The surface this antibody Fv covers combines strands, loops and a short acidic helical stretch, with hydrophobic side chains lying among polar ones. It belongs to translation initiation factor IF-1 from Buchnera aphidicola subsp. Acyrthosiphon pisum.

Target sequence: MSKEENIEMQGVVIDTLPNTMFRVELENKHIVTAHISGKMRKNYIRILTGDKVTVELTPYDLTKGRIIFRSR

Starting design: VH: EVQLVQSGAEVKKPGSSVKVSCKASGGAIIGLVVSWVRQAPGQGLEWMGGIIPLFDTINYAQKFQGRVTITADESTSTAYMELSSLRSEDTAVYYCARVIPDFKTGNMMLLSWGQGTLVTVSS VL: NFMLTQPHSVSESPGKTVTISCTRSSGIIGNDYVYWYQQRPGSAPTTVIYRNDKRMSGVPDRFSGSIDSSSNSASLTISGLKTEDEADYYCQSHDKSLNAVVFGGGTKLTVL

Computed backbone of the complex, before any changes:
């Protein structure tokens, strides 16, 4: 499959899950499952419940994504 | 792997409505992008519209605006297409298809198709 | 808005090469990606070419897609033609102004 341009949405982490996964409530109130990006993992960014995050959603399943940015 | 299974064939009278279902398995409908495409006997493919359930975004082809309603039900993982005021020229196979969108460029690829639903409109 | 025009039918013998054209009526072909679908009788379509010239997984390399700027058309080329290639073929692109999917009229390929 070709590379696609993915959508980015803002959300709040509402739950931490095993294997560095997180449940994120998007601004449209839908809940998605996201993993931490490799760049953030390499920089030792810790994600906690309540953190505001930017999630990049996959066009193959919009309920799944990766966290690419965290704001305090 | 996402699979789309559609409701069975229907015979309808002119002036009535039909509602075709499209159940997603191997993935939840809320996470998909779905288009509806029809094909009259011996004819080509005709796009009717599509839905992005996560964003409540629905687009209809101009030809069908006002007659078609596309919806999705997260609890049953099912998309629906309802076509009203049926005429004999609405006799066709109706397909749902999973779309892989490129949100920056707007390009759309119809990746996985349901098996099709024959709707016959006759008196 | 625009139309995609395909020949109604093409035919060729096994082992030969066939090219199916897809001409865009307005705007520049390929700026909105072109996709190609194969539909065998009684079956739903399947994707064979995406993003102008990329083959879908599992599609034989004798299928190829291309863009010709001079004729404002896309082409699906099938070399080493086999009887199993007998099907209807559709090109497709996106109309940004209408946010709509546009299909070509379809081409029936007969292998004799």
């Amino acid at each position: 499959m070709s590379k696609e341009e993915n959508i980015e949405m803002q959300g709040v982490v509402i739950d931490t899950l095993p294997n560095t996964m997180f449940r994120v409530e998007l601004e449209n109130k839908h809940i998605v499952t996201a993993h931490i990006s490799g760049k953030m993992r390499k920089n030792y960014i810790r994600i906690l419940t309540g953190d505001k995050v930017t999630v990049e959603l996959t066009p193959y399943d919009l309920t799944k994504g990766r966290i690419i940015f965290r704001s305090r | 792997e996402v699979q789309l299974v559609q409701s069975g064939a229907e015979v309808k009278k002119p002036g009535s409505s039909v509602k075709v279902s499209c159940k997603a398995s191997g993935g939840a409908i809320i996470g998909l992008v779905v288009s509806w495409v029809r094909q009259a006997p011996g004819q080509g493919l005709e796009w009717m519209g599509g839905i992005i359930p996560l964003f409540d975004t629905i687009n209809y082809a101009q030809k069908f605006q006002g007659r078609v309603t596309i919806t999705a039900d997260e609890s049953t993982s099912t998309a629906y297409m309802e076509l009203s005021s049926l005429r004999s020229e609405d006799t066709a196979v109706y397909y749902c298809a999973r779309v892989i969108p490129d949100f920056k460029t707007g390009n759309m690829m119809l990746l996985s198709w349901g098996q099709g639903t024959l709707v016959t409109v006759s008196s | 808005n625009f139309m995609l025009t395909q020949p109604h039918s093409v035919s060729e013998s096994p082992g030969k090469t066939v090219t199916i054209s897809c001409t865009r009526s307005s705007g520049i072909i390929g700026n909105d990606y072109v996709y190609w679908y194969q539909q065998r009788p009684g079956s739903a379509p399947t994707t064979v070419i995406y993003r102008n010239d990329k083959r879908m997984s599992g599609v034989p390399d004798r299928f190829s897609g291309s863009i010709d700027s001079s004729s404002n058309s896309a082409s699906l080329t099938i070399s080493g033609l086999k009887t199993e290639d007998e099907a209807d073929y559709y090109c497709q692109s996106h109309d940004k102004s209408l946010n709509a999917v546009v299909f070509g009229g379809g081409t029936k390929l007969t292998v004799l």

Every structure and outcome here comes from a computational model, and none is measured. Binder residues are marked HC (heavy chain) or LC (light chain), and unmarked residues are the target's. Numbering runs sequentially along each chain. Each round alters the parent sequence, the best design so far.

Would HC I100L make the binder hold IF-1 any differently from the starting design? No, predicted binding is essentially the same. Isoleucine in this CDR-H3 position rests against Y60, and leucine also reaches P59. Elsewhere, E5 gains a salt bridge with LC R51 but comes close to the like-charged HC D102, effects that may offset each other. The change is not kept.

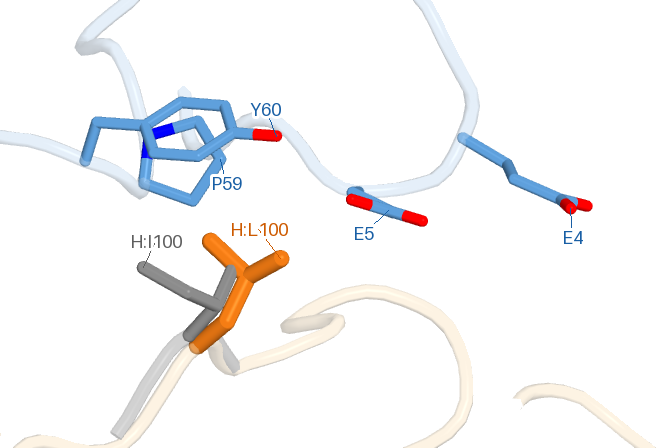
HC I100L near P59 and Y60, with the old side chain gray, the new one orange and target residues blue. The close-ups each come from a single predicted structure, whose polar contacts are dashed; the text follows the consensus of the predictions, so the two can differ.

Is HC I30L + HC I52E + HC F103V harmful or helpful to the complex? Very harmful, the model predicts. In the parent sequence, HC I30 meets H30, HC I52 grazes L62, and HC F103 lies against I7 and L62. The variant cannot be placed reliably. Shrinking the aromatic side chain or adding charge beside L62 could spoil a hydrophobic fit, but no single change can be blamed.

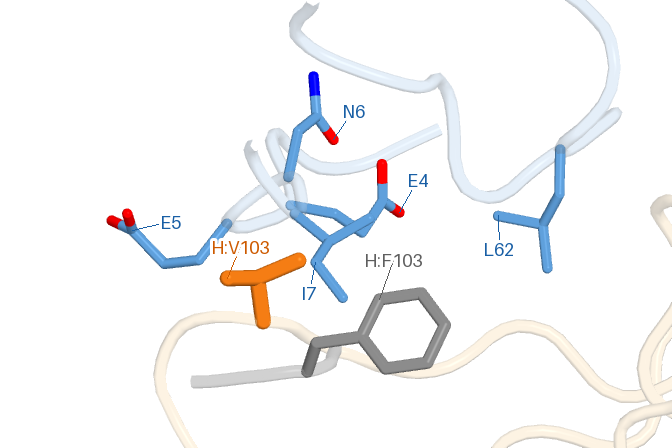
HC F103V near I7 and L62, with the variant overlaid on the parent's pose.

Is HC F55Y + HC D102N worth making? Probably not, as binding is predicted to fall. Tyrosine keeps the CDR-H2 contacts with I7 and M9, while HC N102 settles against E5, where aspartate only brushed E4 and E5. The contacts do not explain the loss, though a hydroxyl may suit the hydrophobic patch poorly.

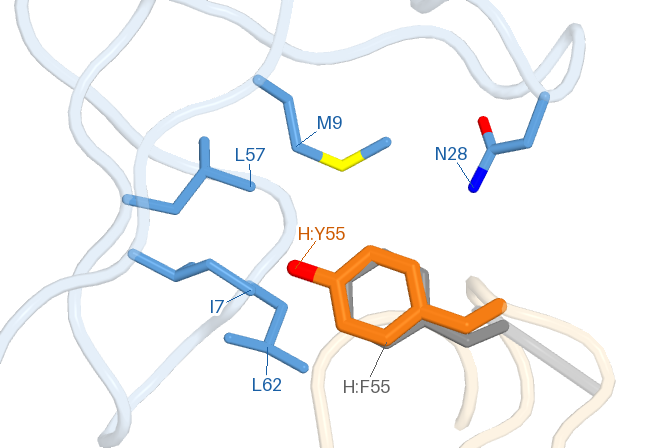
HC F55Y beside I7 and M9.

Should the HC I100W + HC M109T variant bind better or worse than the parent sequence? It is expected to bind worse. Of these CDR-H3 residues, HC I100 touches Y60 and HC M109 has no lasting target contact. The variant's placement is uncertain, so crowding by tryptophan or altered loop support remains conjecture.

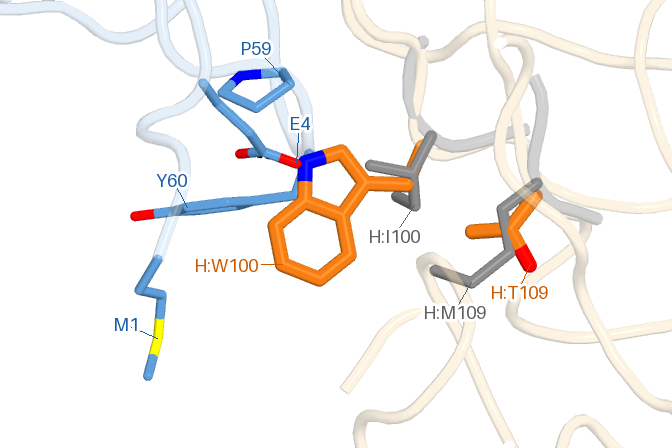
HC I100W + HC M109T with E4, P59 and Y60.

Would swapping the parent sequence for the LC M56W variant improve the binder? No, it is a lateral move in predicted binding. Neither side chain at this CDR-L2 position steadily engages the target, so the extra bulk apparently adds nothing. The parent sequence stays.

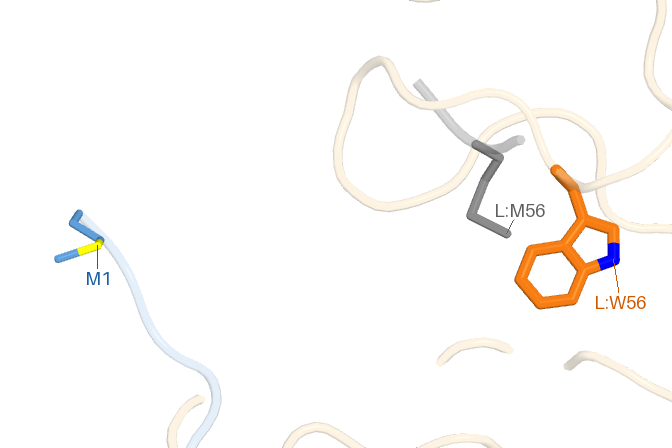
LC M56W with the target's M1.

Does the HC L54M variant bind more tightly or more loosely than the parent sequence? More tightly, by prediction. This CDR-H2 residue keeps its backbone hydrogen bond to N28 and its contacts with H30 and L62, and now reaches T63 too. Methionine's longer, unbranched side chain probably follows the surface better. The change is carried forward.

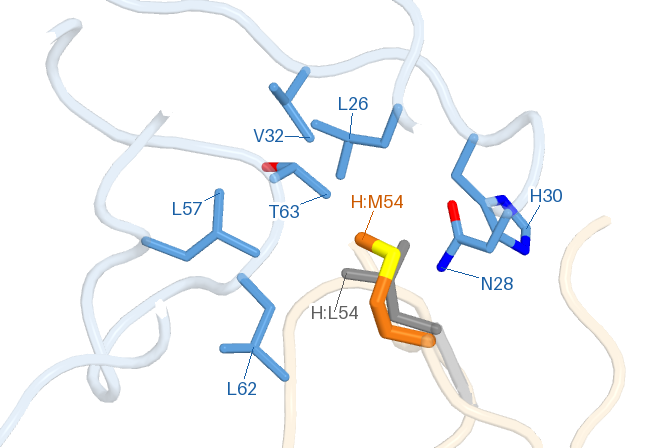
HC L54M among N28, H30, L62 and T63.

Would HC F55I + HC I100R alter binding relative to the new parent sequence? Yes, modelled binding is far weaker. HC I55 retains I7 but loses M9, and HC R100 gives up Y60. The binder shifts, and HC K104 leaves E5. Losing hydrophobic contact in two places plausibly accounts for the drop.

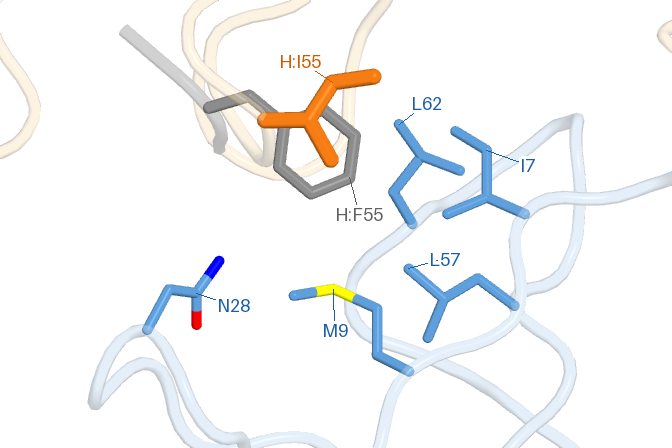
HC F55I beside I7 and M9.

Does HC M54Q + HC D102R help or harm the complex? It is predicted to do great harm. In the parent sequence, HC M54 lies against H30, L62 and T63, and HC D102 meets E4. No dependable arrangement emerges for the variant. Glutamine may be too polar for methionine's place, and any attraction between arginine and the acidic helix fails to rescue the pair.

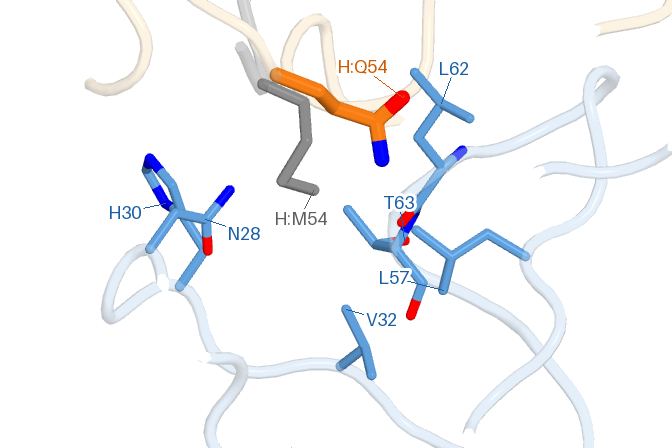
HC M54Q near H30, L62 and T63, with the variant overlaid on the parent's pose.

Would HC F103Y + LC R51D pay off? Probably not, since weaker binding is expected. Tyrosine keeps I7 and P59 but loses L62, and LC D51 loses arginine's contacts with K3 and E4. The binder moves, separating HC K104 from E5. The hydroxyl may disturb a nonpolar fit, and aspartate may be repelled by the target's glutamates.

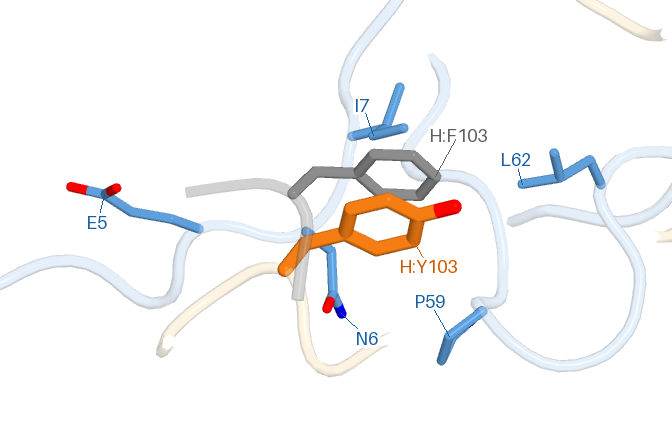
HC F103Y among I7, P59 and L62.

How should the HC F55L + HC D102N + LC D32N variant compare with the parent sequence? It is predicted to bind better. Leucine preserves the contacts with I7 and M9, HC N102 meets E5 where aspartate met E4, and the CDR-L1 position makes no steady contact either way. HC M54 gains V32, HC F103 gains N6, and HC D56 forms a hydrogen bond to H30, although HC K104 loses E5.

The smaller leucine may let CDR-H2 settle closer, and removing negative charge may suit the acidic helix, but their contributions cannot be separated. All three changes are carried forward.

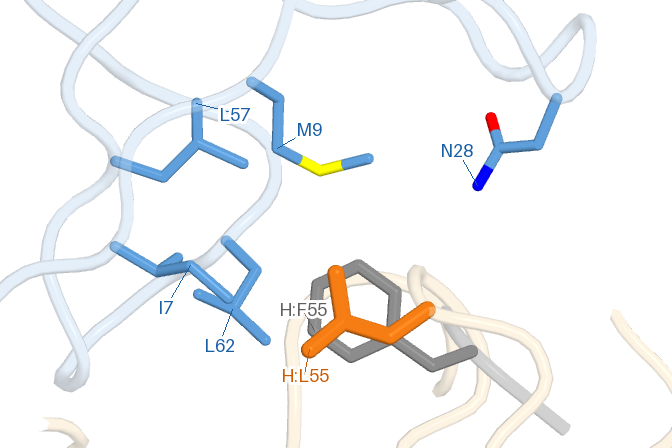
HC F55L near I7, M9 and L62.

Would moving to the HC N107D + HC M108K variant be an improvement? Yes, computed binding improves. Neither CDR-H3 position holds a steady target contact before or after, and a backbone hydrogen bond between HC F103 and E5 disappears. The contacts therefore leave the gain unexplained, though an effect on loop shape is possible. Both changes join the parent sequence.

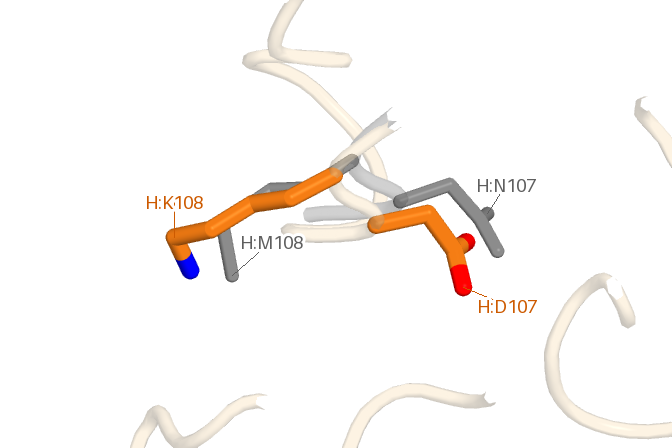
HC N107D + HC M108K, with no target residue near enough to draw.

Is the hold on IF-1 tighter or looser with HC I30L + HC M54L + HC L55F? Looser, in the model. HC L30 sits more fully against H30 and T63, and HC F55 still meets I7 and M9. However, HC L54 loses V32 and T63, and both HC P53 and HC D56 lose their hydrogen bonds to H30. Restoring the starting CDR-H2 residues seems to undo that loop's closer fit.

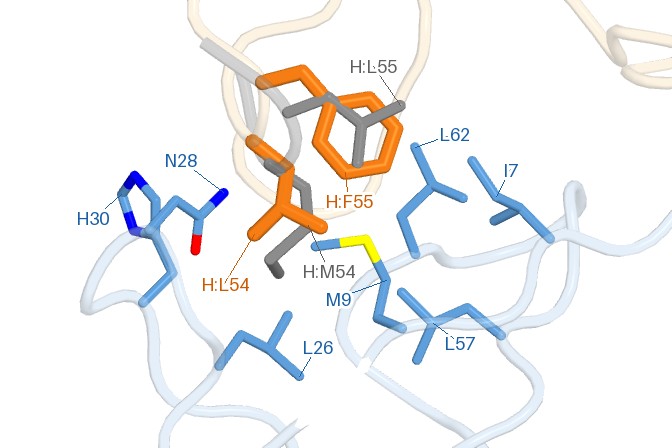
HC M54L + HC L55F near I7, M9, H30 and L62.

Would HC G31L make any difference to binding? Yes, it is predicted to become far weaker. This CDR-H1 glycine forms a backbone-to-backbone hydrogen bond with L62, and the leucine variant finds no trustworthy position on the target. Such a close approach probably depends on glycine's small size or backbone freedom.

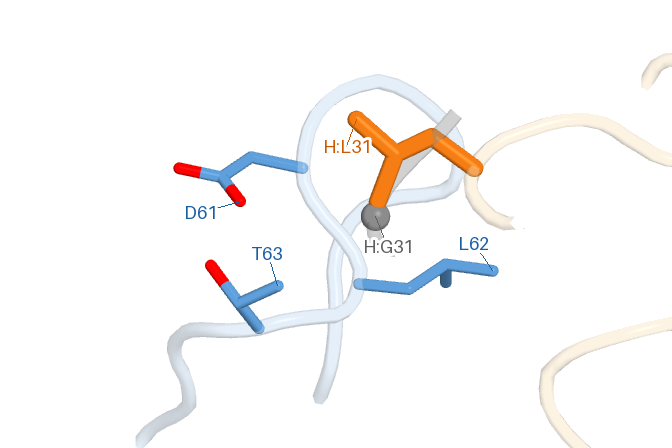
HC G31L beside D61, L62 and T63.

Is HC P101D helpful or harmful to the complex? Severely harmful, by prediction. The CDR-H3 proline rests against P59, which aspartate only skims. HC L55 also loses I7 and HC F103 loses P59, although HC I30 gains H30. Proline likely supplies both a nonpolar surface and a rigid loop shape that aspartate cannot.

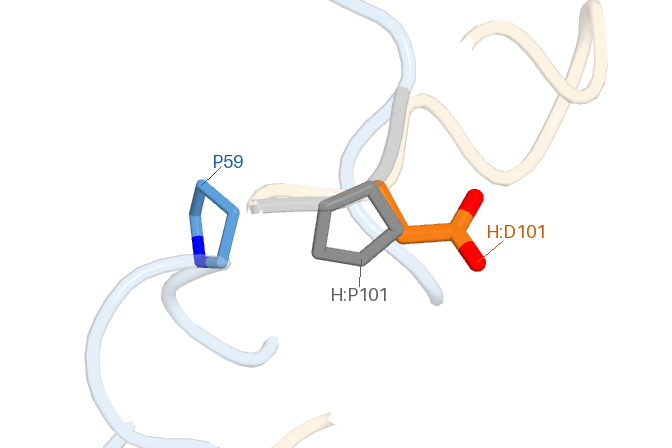
HC P101D beside P59.

Is there a case for HC G31T + HC M54N + HC N102Y? Probably not, with a steep fall in binding predicted. The changes affect the backbone bond to L62, methionine's contacts with H30, V32, L62 and T63, and asparagine's contact with E5. The variant's own contacts are unresolved. Crowding at the glycine site and polarity at the methionine site would both fit earlier rounds.

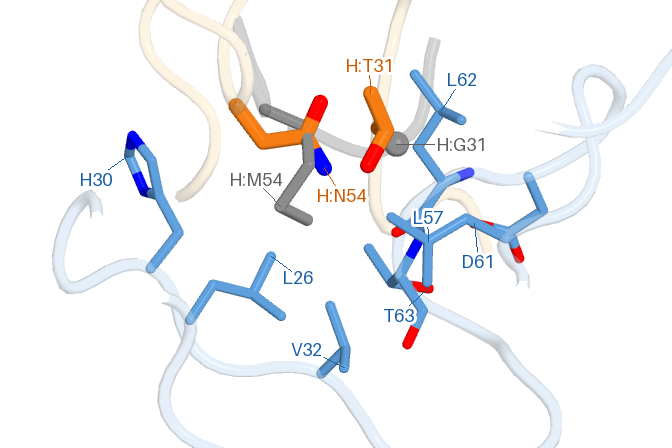
HC M54N + HC G31T near H30, V32 and L62, with the variant overlaid on the parent's pose.

Should the HC M54L + HC D56G variant bind worse or better than the parent sequence? Worse, according to the model. Leucine keeps N28, H30, L62 and T63 but misses V32, while glycine removes aspartate's hydrogen bond to H30. HC P53 also loses its bond to H30 and HC F103 leaves P59, though HC I30 gains contact with H30. Either change could contribute.

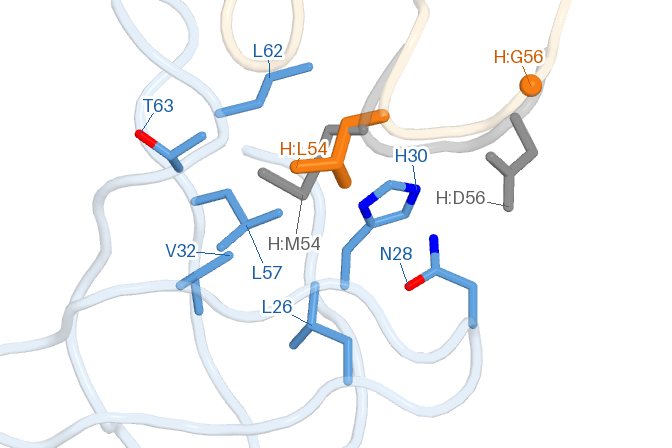
HC M54L + HC D56G around N28, H30 and V32.

Would replacing the parent sequence with the HC P53N variant be a step forward? No, it is a predicted setback. Proline's backbone hydrogen bond to H30 gives way to a glancing contact. Its ring probably holds CDR-H2 in the shape that presents this bond.

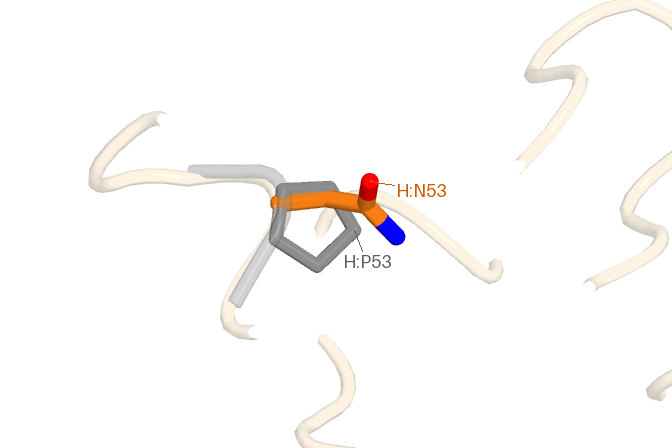
HC P53N, with no target residue near enough to draw.

The best design carries HC L54M + HC F55L + HC D102N + HC N107D + HC M108K + LC D32N. It is predicted to bind far better than the start, and its interface is modelled with confidence.

Final design: VH: EVQLVQSGAEVKKPGSSVKVSCKASGGAIIGLVVSWVRQAPGQGLEWMGGIIPMLDTINYAQKFQGRVTITADESTSTAYMELSSLRSEDTAVYYCARVIPNFKTGDKMLLSWGQGTLVTVSS VL: NFMLTQPHSVSESPGKTVTISCTRSSGIIGNNYVYWYQQRPGSAPTTVIYRNDKRMSGVPDRFSGSIDSSSNSASLTISGLKTEDEADYYCQSHDKSLNAVVFGGGTKLTVL

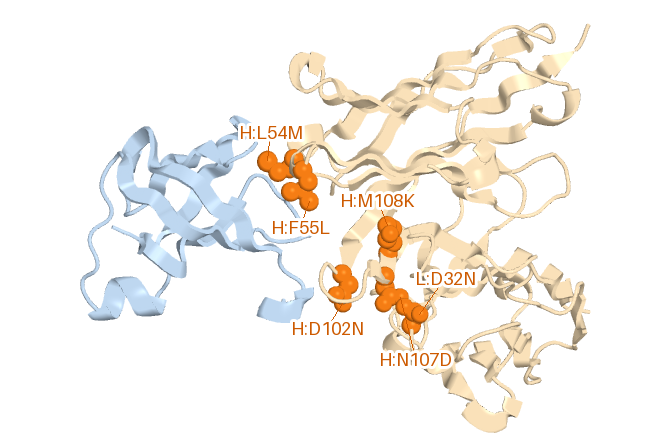
The final complex, with IF-1 pale blue, the binder pale orange and side chains that differ from the start as orange spheres.

Against this target, the predictions favor well-fitted hydrophobic side chains supported by hydrogen bonds. Flexible HC M54 spans H30, V32, L62 and T63, and HC L55 covers I7 and M9. In CDR-H3, aliphatic HC I100 meets Y60, where leucine does about as well, HC P101 meets P59, and aromatic HC F103 lies across N6, I7, P59 and L62.

The favored polar contacts are the backbone bonds from HC G31 to L62, HC P53 to H30 and HC M54 to N28, along with bonds from HC D56 to H30 and from HC R98 to the backbone of Y60. Neutral HC N102 and positive HC K104 and LC R51 face acidic E4 and E5. HC D107 and HC K108 are favored as a pair, without steady target contact.

The clearest things to avoid are bulk in place of HC G31 and polar replacements for HC P53 or HC P101. Combined changes also caution, less directly, against shorter or polar substitutes for HC M54, tyrosine at HC L55 or HC F103, very large or charged residues at HC I100, and an acid in place of LC R51.